Changing a minibinder against the ferrioxamine B receptor

The target is the ferrioxamine B receptor of Gammaproteobacteria.

Target sequence: MYRINQTNIATKEEPTDPYRSIGEIESKGVELEAISHLSDSVRLQAAYTYTDIRYKKSSPQEQGKRAVYAPRNQASAWLSYDVKSGLLEGLTLGSGIRYVNGVTSDRLNTHTLPSYTLVDMVVGYDLSSIGLNGLSAQLNVNNLTDKRYVAACNSLSYCYFGAERSIVGSVSWAF

Starting minibinder: NSEREERREKIREVIKAIKELMDEIKELKKGNGSGEFDQIFNLILDSFLSALEAMVELLKEMLKQ

In silico complex, binder last:
């Protein structure tokens, strides 16, 4: 049995609770991750996950169908830039994308939910570089483009919308 | 007051430097093609531009104080 993430190349997962509606689920997948330090200031981080989770021992209609809440493909990339010298020393930028597809609408796989791509960002500045010692500001935005998407469905009649754009800003002052 | 005005002038210089960085990012976008990889890269660059605009606005608010 593999670790919780079921990721290391392929695995079978046996349900431990045969509580009426639960049979056996089989999980297979691949995970890839790369981190590159493009310079002292620039870092690129990318990840890809392929996941195939299916009902194996279940009702006749569900057997062999893809499990709900289980994306088939997930990809992300994050680019960060930290200014190390000059007037903008202390400036930090980060932005990335998250892509998801292959989520089924129901246990019978009637539909595949539309794919979506989300964009996130962060900016921070430590203003010590301009004589404002101890002062810093940061802004984090998730779902910058305010993409409207369905994240998952339990059934055709019960779906969850993804989180809308969220913006969190902070200013801190350490004496 | 001399110290306060010196800090305000440094903030103005940082705003100018950030706007210059934003201009460089815009020029980088112009050099990109129209392929799918270029489109993804342009989304990231647009995110950087949005982040820098937000920081400029924050710094402008600090100048009011």
């Amino acid at each position: 049995m593999y670790r919780i993430n079921q990721t290391n190349i392929a695995t079978k997962e046996e349900p431990t609770d045969p509580y009426r509606s639960i049979g056996e689920i089989e999980s297979k997948g691949v995970e890839l991750e790369a981190i590159s330090h493009l310079s002292d200031s620039v870092r690129l981080q990318a990840a890809y996950t392929y996941t195939d989770i299916r009902y194996k021992k279940s009702s006749p209609q569900e057997q062999g169908k893809r499990a709900v809440y289980a994306p088939r493909n997930q990809a992300s990339a994050w680019l960060s830039y930290d200014v190390k010298s000059g007037l903008l020393e202390g400036l930090t930028l980060g932005s990335g994308i998250r892509y998801v597809n292959g989520v089924t609408s129901d246990r019978l796989n009637t539909h595949t939910l539309p794919s979506y791509t989300l964009v996130d960002m962060v900016v921070g500045y430590d203003l010590s570089s301009i004589g404002l010692n101890g002062l810093s500001a940061q802004l984090n935005v998730n779902n910058l483009t305010d993409k409207r998407y369905v994240a998952a469905c339990n059934s055709l009649s019960y779906c969850y919308f993804g989180a809308e754009r969220s913006i969190v800003g902070s200013v801190s002052w350490a004496f | 007051n001399s110290e306060r005005e010196e800090r305000r002038e440094k903030i103005r210089e940082v705003i100018k430097a950030i706007k210059e960085l934003m201009d460089e990012i815009k020029e980088l976008k112009k050099g990109n093609g129209s392929g799918e990889f270029d489109q993804i890269f342009n989304l990231i660059l647009d995110s950087f531009l949005s982040a820098l605009e937000a920081m400029v606005e924050l710094l402008k608010e600090m100048l009011k104080q």

All structures and shifts in binding here are computed predictions, and none has been checked by measurement.

Is there a binding penalty from combining p.Arg7Lys, p.Met55Leu, p.Leu58Asn and p.Met62Leu in the starting binder, our first baseline? On helix 1, Arg7 rests against target Leu132. On helix 2, Met55 meets target Val123 and Tyr125, Leu58 grazes target Ala137, and Met62 meets target Leu135.

Prediction: Yes, a large one. The variant cannot be placed reliably on the target. Disturbed hydrophobic packing is plausible, but no single change can be blamed.

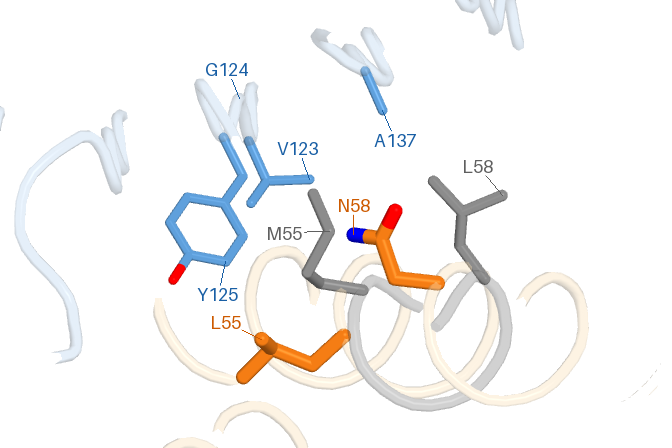
Binder changes p.Met55Leu and p.Leu58Asn are overlaid on the earlier pose, with old side chains gray, new ones orange, and target Val123, Tyr125 and Ala137 blue. Dashes in these pictures mark polar contacts in a single prediction; the text counts only contacts that most of the models share.

What's the binding verdict on p.Leu43Ala? This leucine on the binder's helix 2 makes no lasting contact with the target.

Prediction: Unfavorable, with weaker binding. The binder's placement becomes uncertain, which the contacts do not explain.

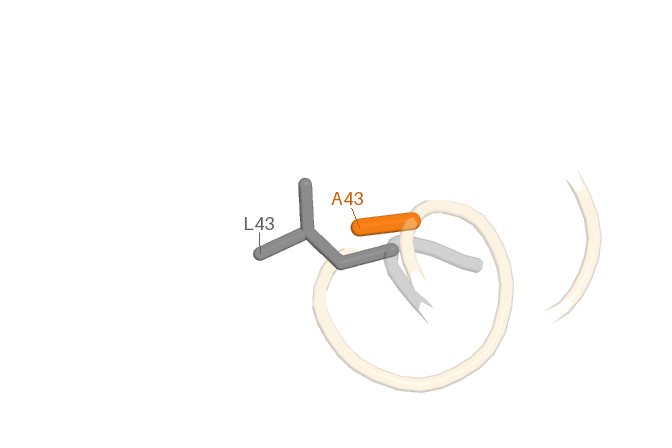
Binder change p.Leu43Ala has no target residue near enough to draw.

Would p.Arg7Tyr make a stronger or weaker binder? It replaces the helix 1 arginine that lies against target Leu132.

Prediction: Much weaker. No dependable binding position emerges. Perhaps a broad, rigid ring fits poorly where a slender, flexible chain can bend around the leucine.

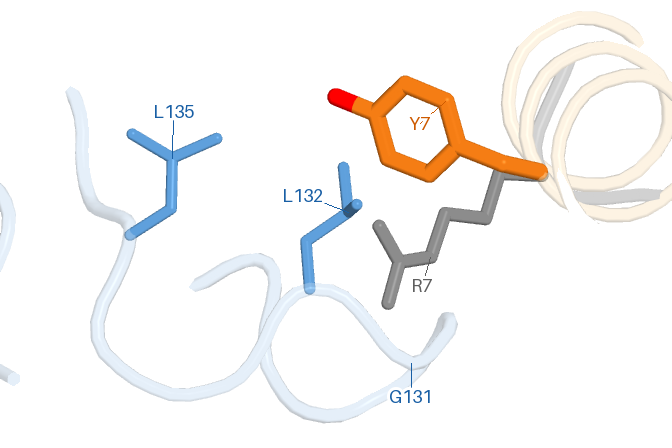
Binder change p.Arg7Tyr is overlaid on the earlier pose beside target Gly131, Leu132 and Leu135.

Where does p.Leu21Met stand relative to the baseline? Binder Leu21, on helix 1, sits against target Leu88.

Prediction: Far behind, with no well-defined complex. Both side chains are hydrophobic, so leucine's branched shape may matter, though the contacts hardly explain so large a drop.

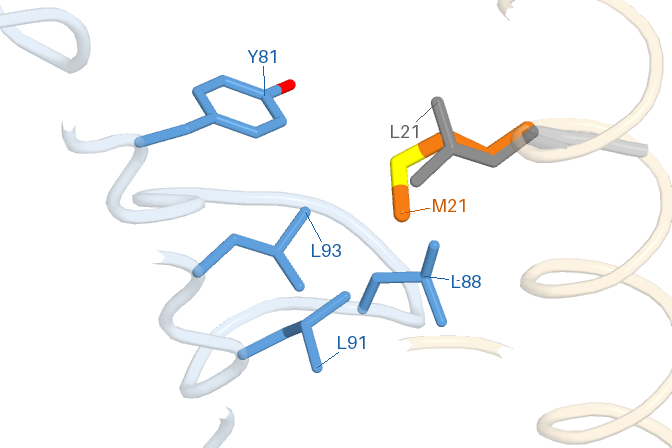
Binder change p.Leu21Met is overlaid on the earlier pose near target Leu88, Leu91 and Leu93.

Is p.Met55Glu a gain or a loss for binding? The binder's methionine reaches from helix 2 to target Val123 and Tyr125.

Prediction: Seemingly a large loss. The variant finds no convincing position, probably because burying a charge against nonpolar side chains strips away its water with little in return.

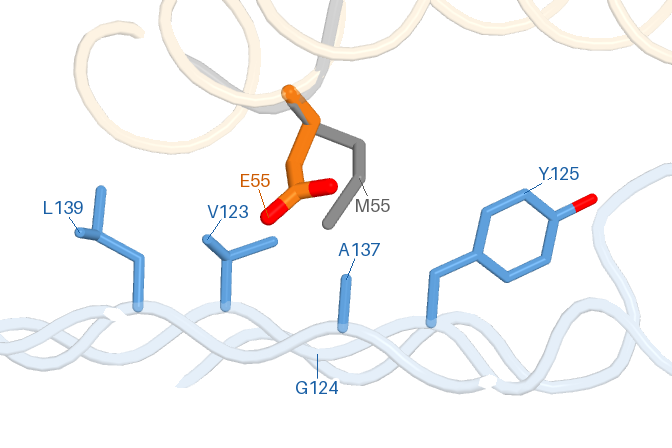
Binder change p.Met55Glu is overlaid on the earlier pose near target Val123, Gly124 and Tyr125.

Is p.Ala51Gly beneficial, detrimental or neutral? The methyl group of binder Ala51, on helix 2, presses against target Met121 and Val123.

Prediction: Highly beneficial, and this variant becomes the baseline. Gly51 only skims those same residues. Glycine usually destabilizes a helix, but losing the methyl may let this one settle better against the target strand.

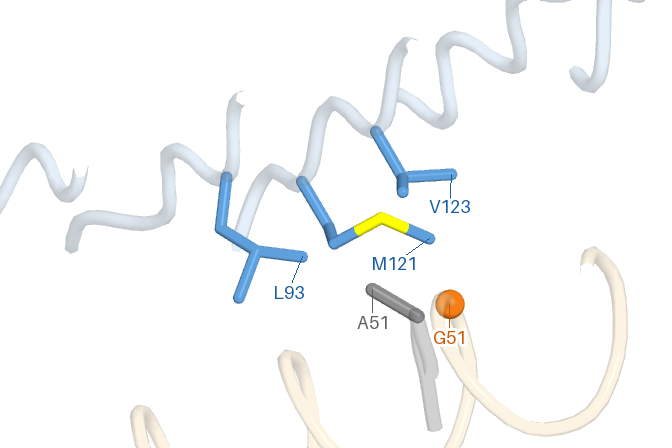
Binder change p.Ala51Gly appears with target Leu93, Met121 and Val123.

Does p.Leu52Ile carry a binding penalty? Next to the new glycine, binder Leu52 contacts target Leu91 and Leu93.

Prediction: Yes, a heavy one. Ile52 keeps only target Leu93, and binder Ile44 loses target Leu79 and Ser95. Isoleucine branches closer to the backbone than leucine, which may shift how the helix sits.

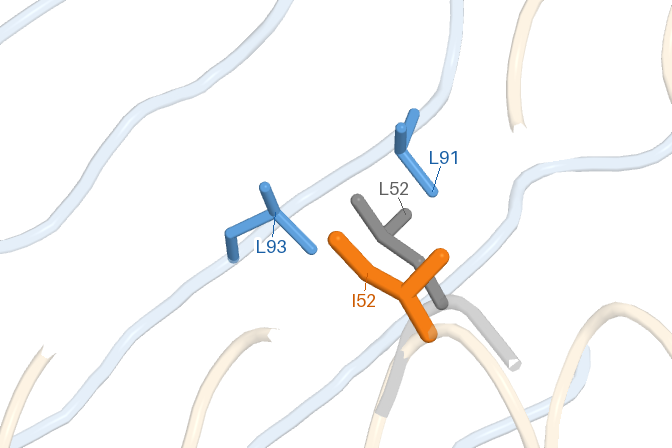
Binder change p.Leu52Ile appears beside target Leu91 and Leu93.

What's the verdict on p.Met55Gln? In this baseline, binder Met55 lies across target Gly124, Tyr125 and Ala137.

Prediction: Very unfavorable, with much weaker binding and no reliable placement. Glutamine is uncharged and close to methionine in length, so this result and the glutamate one suggest that polarity itself suits the site poorly.

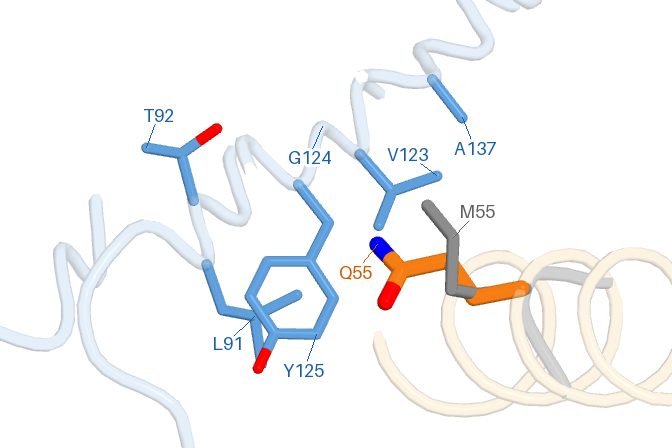
Binder change p.Met55Gln is overlaid on the earlier pose near target Gly124, Tyr125 and Ala137.

Would the binder be stronger or weaker with p.Ile18Arg? Its Ile18, on helix 1, leans on target Leu88.

Prediction: Far weaker. The complex becomes uncertain, likely because a long, charged side chain is a poor partner for this leucine-rich target loop.

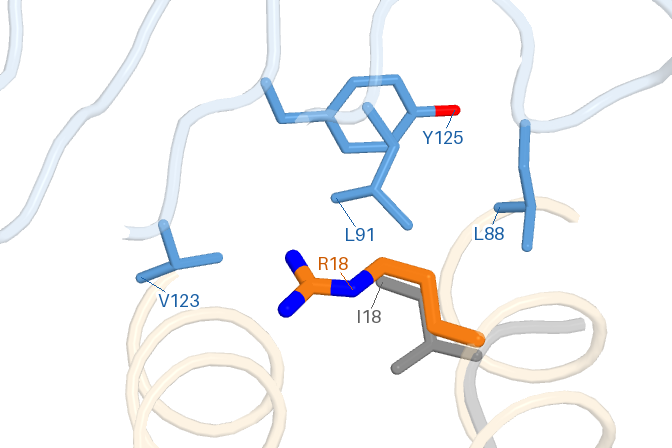
Binder change p.Ile18Arg is overlaid on the earlier pose near target Leu88, Leu91 and Tyr125.

Where does p.Met62Ile stand against the baseline? Near the end of helix 2, binder Met62 now only brushes target Leu135.

Prediction: Ahead, and the change is carried forward. Ile62 nestles against target Leu132, perhaps because a compact hydrophobic branch suits that loop. Elsewhere, binder Glu13 gains target Leu87, and binder Leu43 gains target Leu144 and Thr145. Binder Ile44 leaves target Leu79 and Ser95, and binder Ser47 loses its hydrogen bond to that serine, suggesting a wider adjustment.

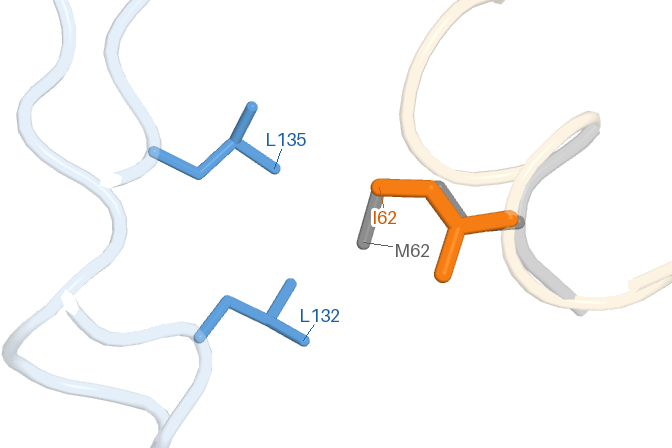
Binder change p.Met62Ile appears with target Leu132 and Leu135, the earlier binder overlaid on the variant's pose.

Are p.Leu59Ser and p.Ile62Thr together a gain or a loss? On helix 2, binder Leu59 lightly touches target Tyr125, Leu127 and Ile130, while binder Ile62 meets target Leu132.

Prediction: Seemingly a large loss, with no trustworthy binding position. Both changes bring smaller, hydroxyl-bearing side chains to an oily patch, and either or both could be responsible.

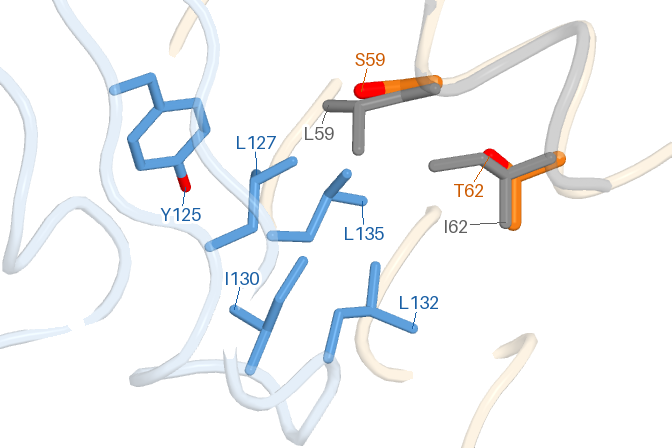
Binder changes p.Leu59Ser and p.Ile62Thr are overlaid on the earlier pose near target Tyr125, Leu127, Ile130 and Leu132.

Which label fits p.Arg7Lys with p.Lys10His: beneficial, detrimental or neutral? On helix 1, binder Arg7 contacts target Leu132, and binder Lys10 contacts target Leu87 and Ile130.

Prediction: Strongly detrimental. The binder has no clear placement. The original residues may pack through their long carbon stems, which histidine lacks, but the two changes cannot be separated here.

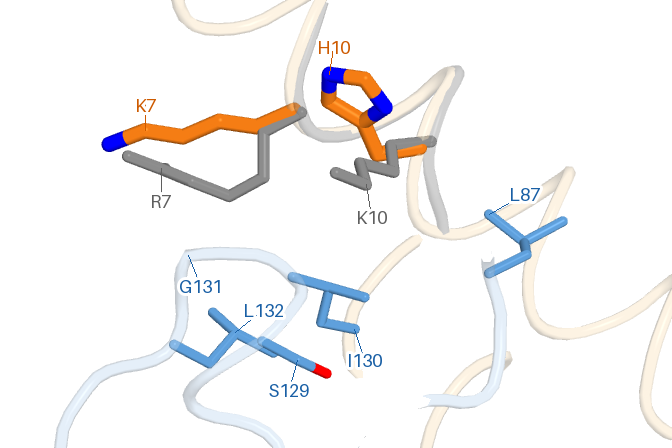
Binder changes p.Arg7Lys and p.Lys10His are overlaid on the earlier pose near target Leu87, Ile130 and Leu132.

Any binding penalty from p.Phe48Lys? This helix 2 phenylalanine covers target Leu93, Gly94 and Met121.

Prediction: Yes, a severe one, and the complex is no longer well defined. A flat ring can fill the space above a strand glycine, whereas lysine probably leaves it poorly filled and adds an unpartnered charge.

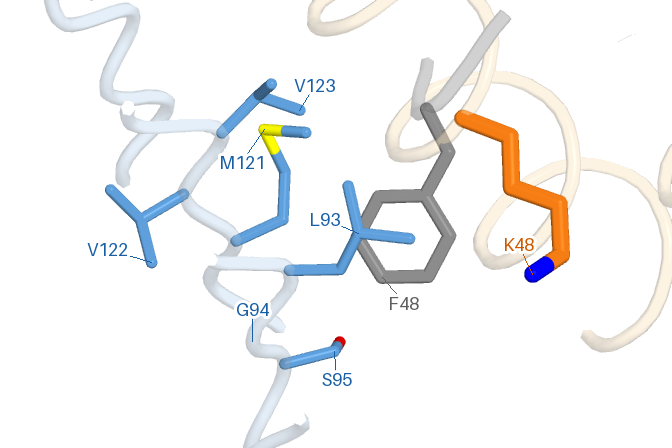
Binder change p.Phe48Lys is overlaid on the earlier pose near target Leu93, Gly94 and Met121.

What's the binding verdict on p.Leu52Asn with p.Met55Tyr? Binder Leu52 touches target Leu91 and Leu93, while binder Met55 spans target Val123, Gly124, Tyr125, Ala137 and Gln138.

Prediction: Unfavorable by a wide margin, with no dependable placement. Asparagine may be too polar among the leucines, and tyrosine too bulky for the methionine's niche, though neither is tested alone.

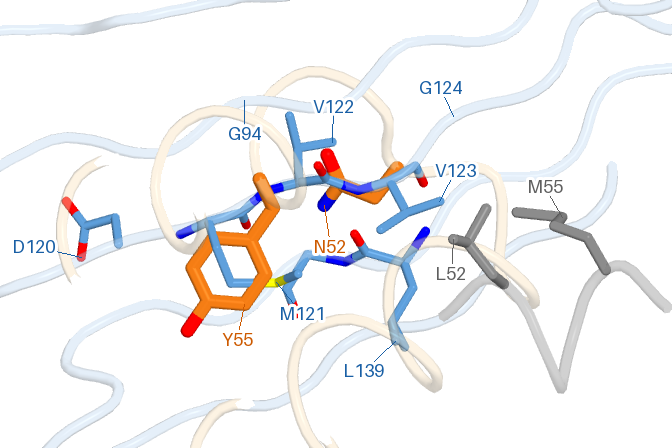
Binder changes p.Leu52Asn and p.Met55Tyr are overlaid on the earlier pose near target Met121, Val123, Gly124 and Leu139.

Would p.Leu43Ala plus p.Ala54Phe give a stronger or weaker binder? On helix 2, Leu43 now meets target Leu144 and Thr145, while Ala54 has no consistent partner.

Prediction: Stronger, and both changes join the baseline. Phe54 reaches target Leu139 and Gly169, and Ala43 just grazes target Leu144. Binder Leu58 gains target Val171, while binder Ser47 and Leu52 lose target Leu144 and Leu93, respectively. The ring plausibly extends the hydrophobic footprint. However, p.Leu43Ala alone was unfavorable on a different baseline, so the ring's contribution is not isolated.

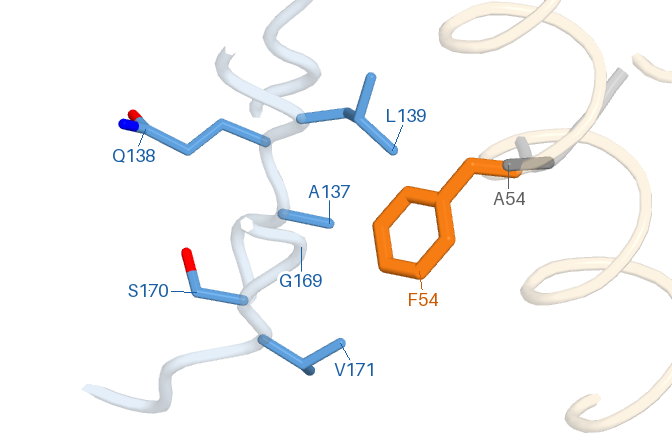
Binder change p.Ala54Phe appears with target Leu139, Gly169 and Val171.

Where does a variant with p.Leu21Glu and p.Ile62Val stand? Binder Leu21 now makes only glancing contact with target Leu88 and Leu91, and binder Ile62 rests on target Leu132.

Prediction: Behind the baseline. Glu21 still skims target Leu88, and Val62 keeps target Leu132. The cost could come from a charge near leucines, from valine's smaller surface, or from both.

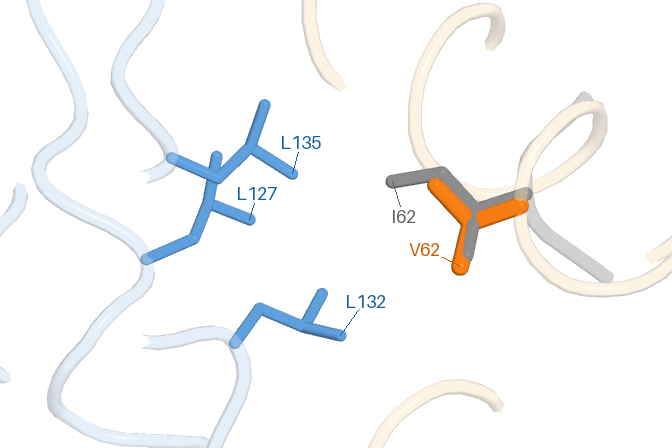
Binder change p.Ile62Val appears with target Leu127, Leu132 and Leu135.

Do p.Arg7Met, p.Arg8Lys, p.Ser47Gly and p.Ser50Met add up to a gain or a loss? On helix 1, Arg7 contacts target Leu132 and Arg8 has no regular partner. On helix 2, Ser47 meets target Met121 and Ser50 brushes target Leu139.

Prediction: Seemingly a gain, and all four are kept. Met7 lies against target Gly131 and Leu132, and Met50 against target Leu139 and Ile167. Gly47 skims target Met121, Val123 and Leu144, while Lys8 stays unengaged. Broader nonpolar contact is a likely reason, but the credit belongs to the set.

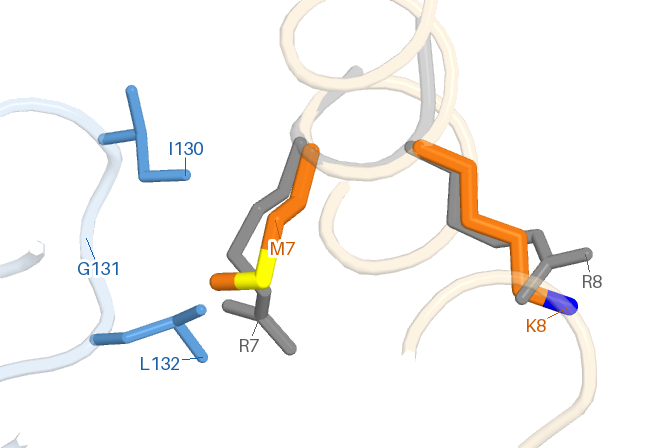
Binder changes p.Arg7Met and p.Arg8Lys appear with target Ile130, Gly131 and Leu132.

Is p.Ala17Leu beneficial, detrimental or neutral? This helix 1 alanine touches target Leu87 and Leu88.

Prediction: Neutral, so the baseline keeps alanine. Leu17 meets the same two leucines, suggesting that the extra bulk is tolerated but finds nothing new to cover.

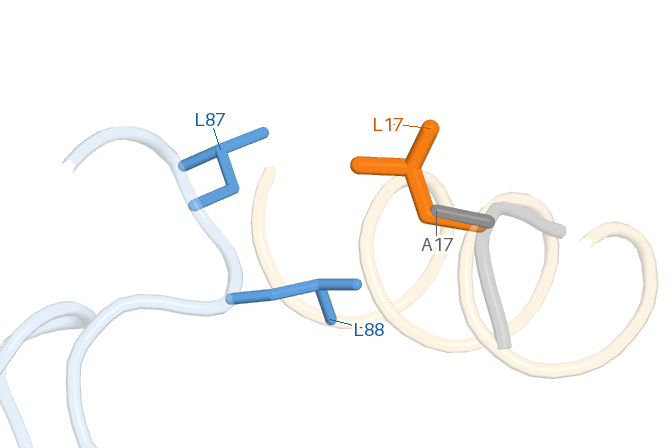
Binder change p.Ala17Leu appears beside target Leu87 and Leu88.

Is there a penalty from combining p.Lys10Trp, p.Val14Lys, p.Ala17Pro and p.Met55Leu? Binder Lys10 contacts target Ile130 and hydrogen-bonds to the backbone of target Ser129. Binder Val14 meets target Leu87 and Tyr125, binder Ala17 meets target Leu87 and Leu88, and binder Met55 spans target Val123 to Tyr125, Ala137 and Gln138.

Prediction: Yes, a large one. Trp10 keeps target Ile130 but loses the hydrogen bond. Lys14 touches target Ile130 and hydrogen-bonds to the backbone of target Leu87. Pro17 retains alanine's partners, while Leu55 holds only target Val123 and Tyr125. Binder Leu21 and Leu52 gain target Leu88 and Val123, respectively, as binder Glu13 and Ile18 lose target Leu87 and Leu88. Proline may distort helix 1 and leucine may lack methionine's reach, but the causes are entangled.

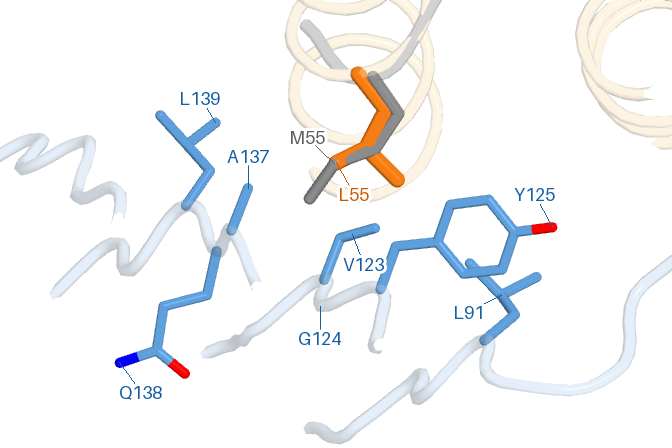
Binder change p.Met55Leu appears with target Val123, Gly124, Tyr125, Ala137 and Gln138.

The best design overall carries p.Arg7Met, p.Arg8Lys, p.Leu43Ala, p.Ser47Gly, p.Ser50Met, p.Ala51Gly, p.Ala54Phe and p.Met62Ile. It is predicted to bind far better than the start, with a confidently modelled interface.

Final sequence: NSEREEMKEKIREVIKAIKELMDEIKELKKGNGSGEFDQIFNAILDGFLMGLEFMVELLKEILKQ

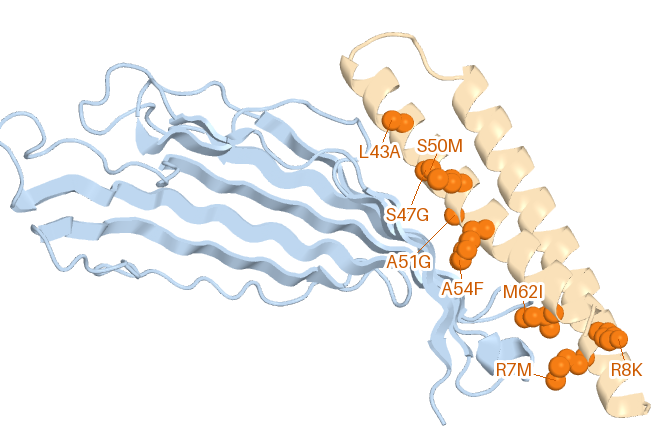
The final complex shows the target in pale blue and the binder in pale orange, with side chains that differ from the start as orange spheres.

The predictions favor a binder that lays a largely hydrophobic helix across the target's strands. On helix 2, that means a ring at 48 over target Gly94, leucine at 52 beside target Leu91, and flexible, nonpolar methionine at 55 reaching from target Val123 to Gln138. Among these larger residues, glycine at 51 brings the clearest predicted gain from a single change. Binder Ile44, Met50, Phe54 and Leu58 widen the nonpolar footprint, although the methionine and phenylalanine arrive only alongside other changes.

Around the target's loops, the predictions favor isoleucine at binder position 62 and a slender chain at 7, both against target Leu132. Binder Lys10 supplies a hydrogen bond to the target backbone, while binder Glu13, Val14, Ala17 and Ile18 cover target Leu87 and Leu88.

They disfavor charge at binder positions 18, 48 and 55, even a neutral polar side chain at 55, and tyrosine at 7. Hydrophobicity alone is not enough, either: isoleucine at 52 and methionine at 21 look like mild substitutions, yet both are predicted to cost a great deal.